The starting design is an antibody Fv with no well-defined placement on its target, the cold shock-like protein CspA from Nitrosomonadales.

Target sequence: MTTGTVKWFNDSKGFGFITPDNGSEDLFAHFSAINMNGFKTLTEGQKVTFEVIQGPKGKQASNIRSA

Starting design: VH: QVQLVQSGAEVKKPGSSVKVSCKASGGTLDFTVVGWVRQAPGQGLEWVGSVYPNQGTTNYARKFQGRVTITADKSSNIAYMELTSLRFEDTAVYYCARDDIELIIRRKRKDLDVLVVWGQGTTVTVSS VL: QSALTQPPSASGSPGQSVTISCTGTYNDFGDDGSVSWYQQHAGKVPKLMIFEVNERLSGVPDRFSGSKSGNTASLTVSGLQAEDEADYYCSSFNEKLKKFVFGGGTKLTVL

All structures and binding effects here are computed, not measured, and may be mistaken. HC and LC mark the binder's heavy and light chains, and numbering runs sequentially along each chain.

## Mutant 1

The predicted binding call for HC p.Gln55Phe + p.Ile105Leu is no change. An aromatic ring replaces an amide in CDR-H2, and an aliphatic side chain changes shape in CDR-H3. The Fv remains unsettled on the target, so there are no reliable contacts to compare. The starting design stays the running best.

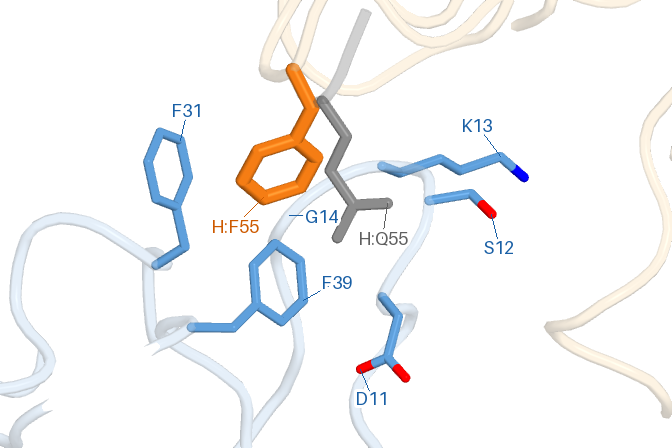
HC p.Gln55Phe, old side chain in gray and new in orange, with target residues including Asp11, Ser12 and Phe31 in blue. In every panel, a dashed line is a polar contact in that particular model; a bond that most other predictions lack is treated as absent in the text.

## Mutant 2

Our model estimates that HC p.Tyr52Arg + p.Gln55Ser diminishes binding. CDR-H2 trades an aromatic ring for a positive charge and shortens a polar side chain. Neither design docks convincingly, so contacts cannot explain the loss. The pair is dropped.

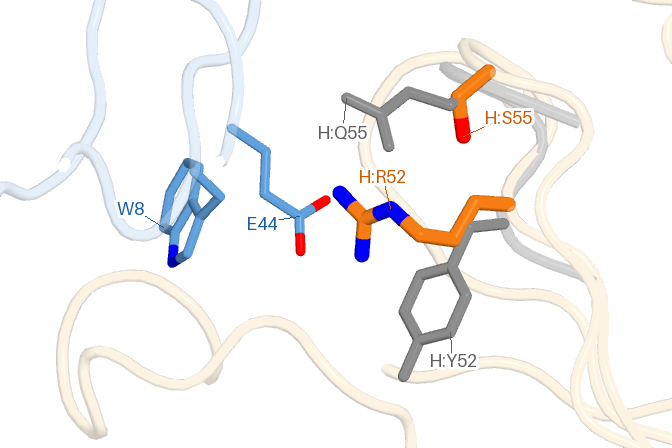
HC p.Tyr52Arg + p.Gln55Ser, the old binder overlaid on the new pose, with target Trp8 and Glu44.

## Mutant 3

Engineered into the running best, HC p.Asp30Thr + LC p.Lys98Thr is predicted to loosen binding. Threonines remove a negative charge from CDR-H1 and a positive one from CDR-L3. With the placement uncertain, the cause is unclear, and neither is kept.

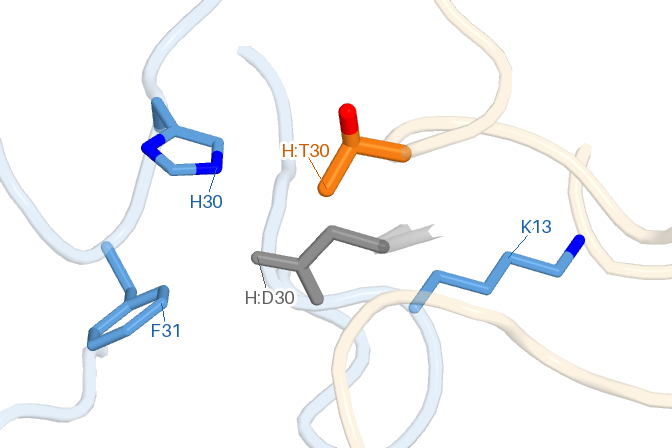
HC p.Asp30Thr with target Lys13, His30 and Phe31.

## Mutant 4

In the HC p.Asp30Asn + p.Tyr52Leu mutant, the modelled interaction with the target is weakened. CDR-H1 loses a charge and CDR-H2 a ring, still without a defined interface. Both positions have now figured in two losses, which hints that the original residues are useful, and they stay.

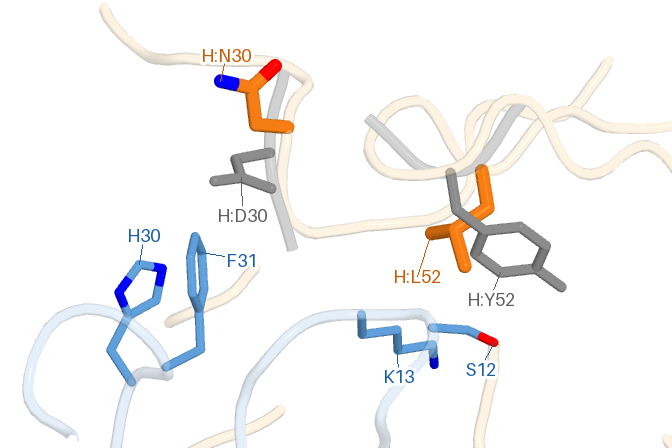
HC p.Asp30Asn + p.Tyr52Leu with target Ser12, Lys13, His30 and Phe31.

## Mutant 5

The computed binding call for HC p.Phe31Gly + p.Tyr52Arg is a loss. CDR-H1 and CDR-H2 each give up an aromatic side chain, and glycine may make the first loop more flexible, though no dependable contacts test that idea. The starting design stands.

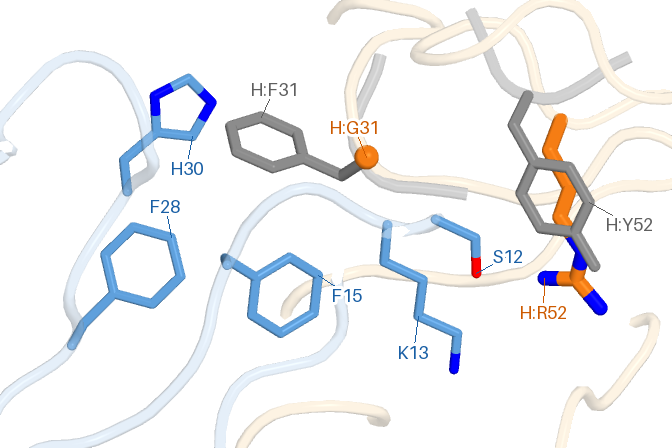
HC p.Phe31Gly + p.Tyr52Arg with target Ser12, Lys13, Phe15, Phe28 and His30.

## Mutant 6

Our model estimates that HC p.Asn54Leu + p.Asp113Gly leaves binding about the same. This mutant does settle on the target. HC Leu54 in CDR-H2 lies against target Lys13 and Phe31, while HC Gly113 in CDR-H3 finds no lasting partner. The clearer placement brings no predicted advantage, and the pair is set aside.

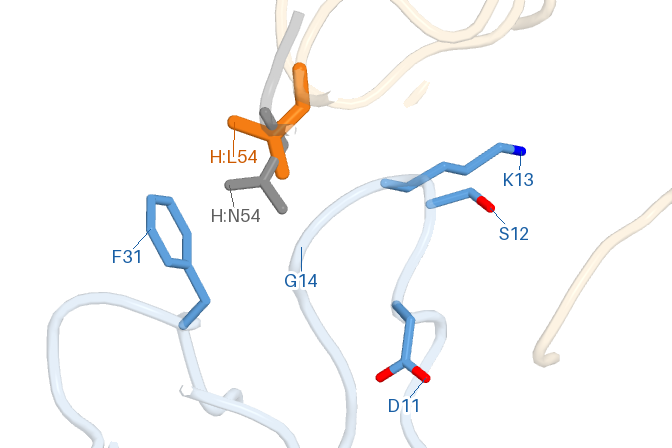
HC p.Asn54Leu with target Asp11 through Gly14 and Phe31.

## Mutant 7

Built into the running best, HC p.Phe31Ile + p.Ile105Gln is expected to leave binding much as it is. The CDR-H1 position stays hydrophobic and the CDR-H3 position turns polar. No reliable docking emerges, and neither substitution goes forward.

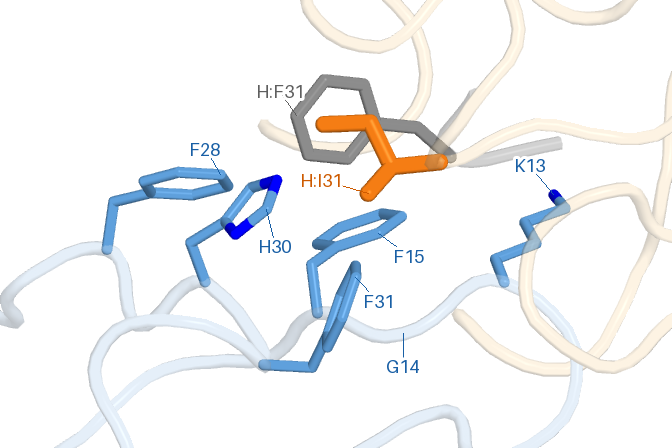
HC p.Phe31Ile with target residues including Phe15, Phe28 and His30.

## Mutant 8

In the HC p.Ile101Met + p.Lys108Gln mutant, the predicted interaction is strengthened. Previously unplaced, CDR-H3 now sits on the aromatic face of the target's strands. HC Met101 rests against target Phe15, Phe28 and Lys57. HC Gln108 hydrogen-bonds to target Lys7 and Trp8 and leans on Phe17.

Flexible methionine plausibly molds to the rings, and neutral glutamine can approach target Lys7 where a lysine would be repelled. Their contributions cannot be separated. This mutant becomes the running best.

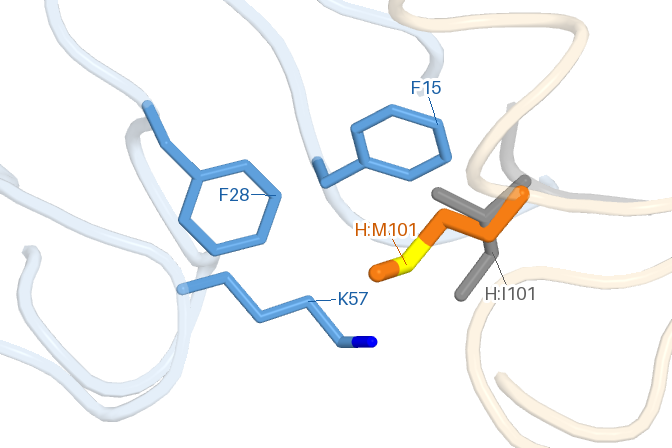
HC p.Ile101Met with target Phe15, Phe28 and Lys57.

## Mutant 9

The predicted binding call for HC p.Phe31Val + p.Ile104Gln is no change. HC Val31 keeps the phenylalanine's contacts with target Phe15 and His30, suggesting that a ring is dispensable there. In CDR-H3, HC Gln104 stays against target Phe15 and turns the isoleucine's nonpolar contact with Lys13 into a hydrogen bond.

Elsewhere, HC Ile105 reaches target Lys57, and HC Gln108 adds a backbone hydrogen bond with target Trp8. These additions yield no net computed gain, and the running best remains mutant 8.

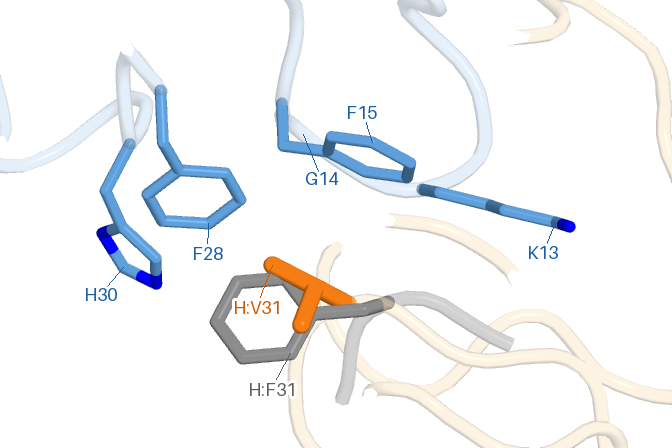
HC p.Phe31Val with target residues including Phe15 and His30.

## Mutant 10

Our model estimates that HC p.Thr32Val + p.Asn54Thr reduces binding. In the running best, HC Thr32 in CDR-H1 only grazes target Lys13, and HC Asn54 sits against target Lys13 and Phe31. The mutant loses its defined placement. A missing hydroxyl at HC 32 or new branching at HC 54 may disturb the fit around that lysine. Both are discarded.

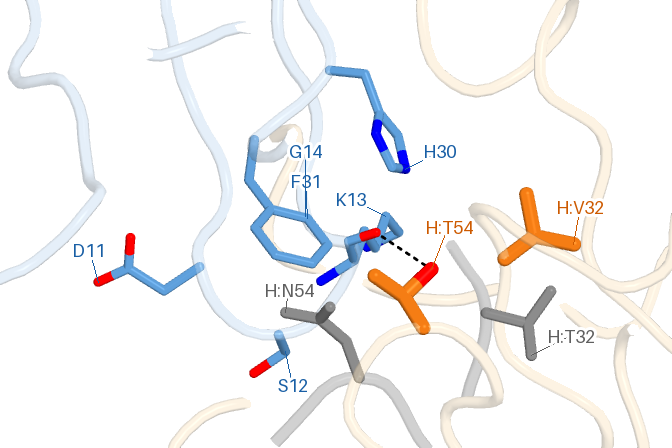
HC p.Thr32Val + p.Asn54Thr with target residues including Lys13 and Phe31.

## Mutant 11

Introduced into the running best, HC p.Tyr52Arg + p.Asp113Ser is predicted to loosen binding sharply. Beforehand, HC Tyr52 lies along target Ser12 and Lys13, and HC Asp113 forms a salt bridge with that lysine. Afterward, the Fv has no clear seat. Adding a positive charge and removing a negative one beside a lysine is probably unfavorable. The pair is dropped.

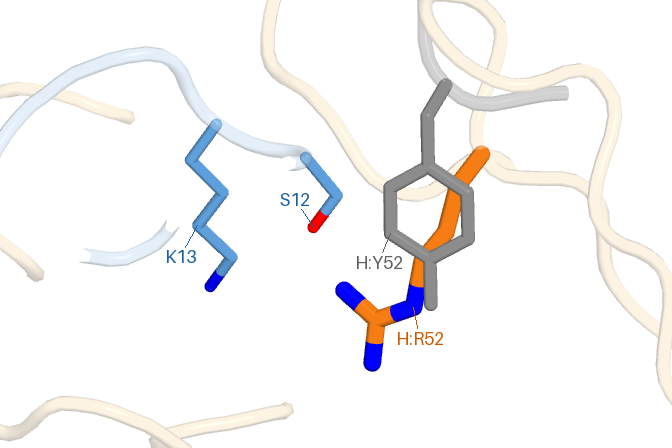
HC p.Tyr52Arg with target Ser12 and Lys13.

## Mutant 12

In the HC p.Tyr52Ile + p.Ile104Thr mutant, the computed interaction is greatly weakened. HC Tyr52 covers target Ser12 and Lys13 in the running best, and HC Ile104 meets target Lys13 and Phe15. With both shortened, the docking becomes uncertain. No charge changes here, so lost packing is a likely cause. Mutant 8 stands.

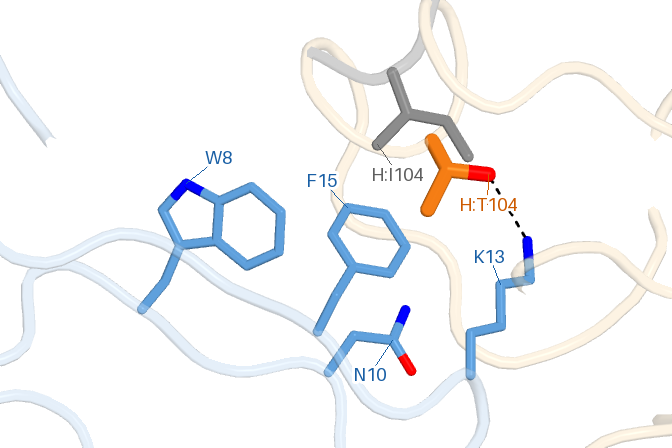
HC p.Ile104Thr with target Trp8, Asn10, Lys13 and Phe15.

## Mutant 13

The modelled binding call for HC p.Phe31Leu + p.Asp113Gln is no change. HC Leu31 retains target Phe15 and His30 and adds Gly14. HC Gln113 gives up the salt bridge and merely brushes target Lys13. HC Ile104 also loses that lysine, while HC Ile105 gains target Phe28. Either the salt bridge is expendable or the new packing offsets its loss. Neither substitution is kept.

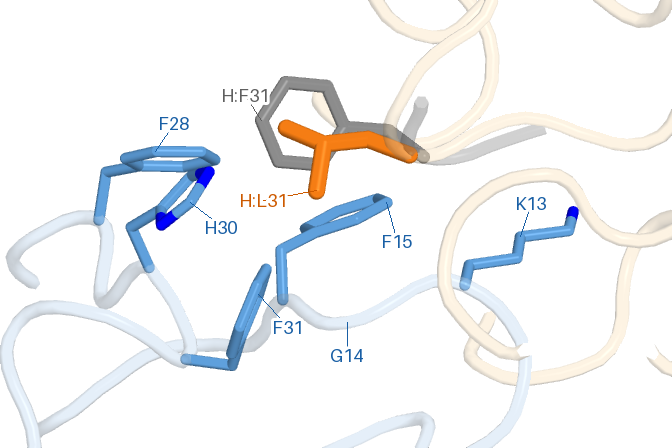
HC p.Phe31Leu with target residues including Gly14, Phe15 and His30.

## Mutant 14

Our model estimates that HC p.Phe31Asn + p.Gln55Phe boosts binding greatly. HC Asn31 still touches target Phe15 and now hydrogen-bonds to His30. HC Phe55 exchanges the glutamine's hydrogen bond to the target Asp11 backbone for packing against Ser12, Gly14 and Phe31. Next door, HC Asn54 switches from resting on target Lys13 to hydrogen-bonding with its backbone, and HC Gln108 gains packing against target Trp8.

A ring covering the target's loop and an amide paired with its histidine may both help. HC Phe55 brings no predicted gain in mutant 1, so any benefit seems to depend on its partner substitution or an already seated CDR-H3. This mutant becomes the running best.

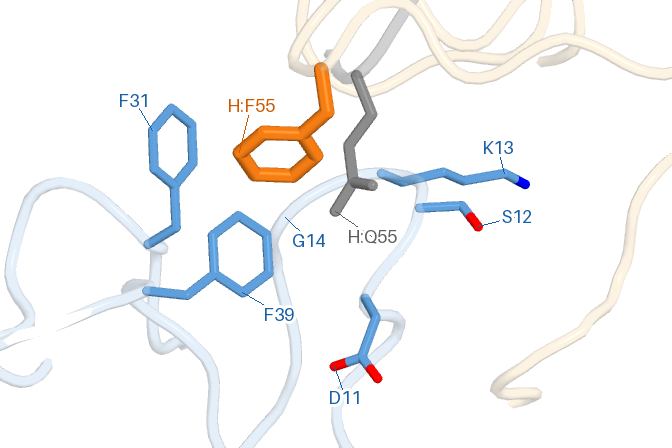
HC p.Gln55Phe with target residues including Asp11, Ser12, Gly14 and Phe31.

## Mutant 15

Engineered into the running best, HC p.Ile104Gln + p.Arg109His is predicted to tighten binding. HC Gln104 preserves the isoleucine's contact with target Phe15 and replaces packing against Lys13 with a hydrogen bond. HC His109 in CDR-H3, like the arginine, only skims target Trp8. HC Val33 and Lys110 lose their packing against target Lys13 and Asn10, respectively.

The new hydrogen bond may help, as may a less positive loop facing the target's lysines. However, the same bond appears in mutant 9 without a gain, so glutamine cannot take sole credit. Both substitutions are carried forward.

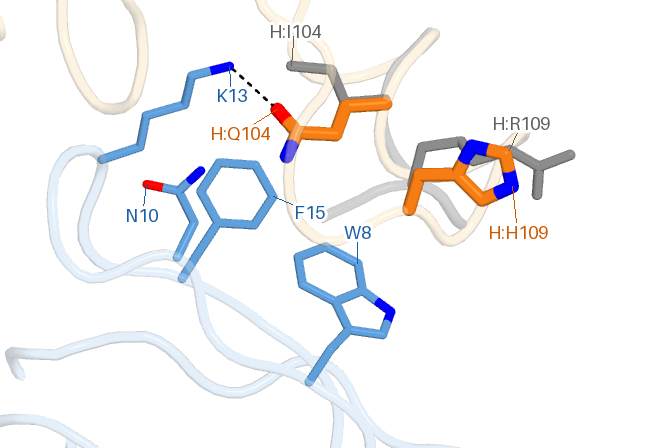
HC p.Ile104Gln + p.Arg109His with target Trp8, Asn10, Lys13 and Phe15.

## The final design

Mutant 15 is the overall best, with a well-defined modelled interface and far better predicted binding than the start. It carries HC p.Phe31Asn + p.Gln55Phe + p.Ile101Met + p.Ile104Gln + p.Lys108Gln + p.Arg109His, with LC unchanged.

Final sequence: VH: QVQLVQSGAEVKKPGSSVKVSCKASGGTLDNTVVGWVRQAPGQGLEWVGSVYPNFGTTNYARKFQGRVTITADKSSNIAYMELTSLRFEDTAVYYCARDDMELQIRRQHKDLDVLVVWGQGTTVTVSS VL: QSALTQPPSASGSPGQSVTISCTGTYNDFGDDGSVSWYQQHAGKVPKLMIFEVNERLSGVPDRFSGSKSGNTASLTVSGLQAEDEADYYCSSFNEKLKKFVFGGGTKLTVL

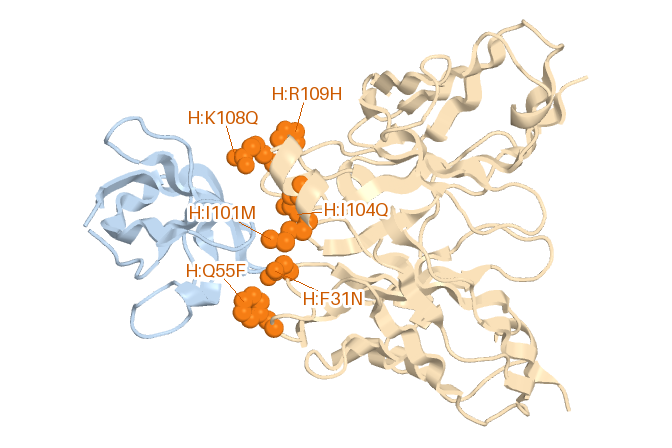
The final complex, target in pale blue and binder in pale orange, with side chains that differ from the start as orange spheres.

## What the target wants

The predictions favor a heavy chain that covers the target's exposed aromatics and surrounds its Lys13. On the aromatic face, they favor nonpolar HC Met101 and Ile105 across target Phe15, Phe17 and Phe28. Around it, they favor neutral amides that both pack and hydrogen-bond: HC Asn31 to target His30, HC Gln104 to target Lys13, and HC Gln108 to target Lys7 and Trp8.

At the target's Ser12 to Gly14 loop, the favored arrangement is aromatic HC Tyr52 and Phe55, with HC Asn54 bonding to the backbone. Acidic side chains meet the lysines, HC Asp99 and Asp113 at target Lys13 and HC Glu102 at target Lys57, although HC Asp113 appears replaceable in some settings. HC Lys110 through Leu112 add hydrogen bonds to target Asn10 and Lys13.

The clearest thing to avoid is replacing HC Tyr52, since every mutant with arginine, leucine or isoleucine there is predicted to bind worse. The predictions also caution against extra positive charge near target Lys13 and, more tentatively, against glycine at HC 31, threonine at HC 104, removing HC Asp30, or changing HC Thr32 and Asn54 together. Because all substitutions come in pairs, each single-position preference remains an inference.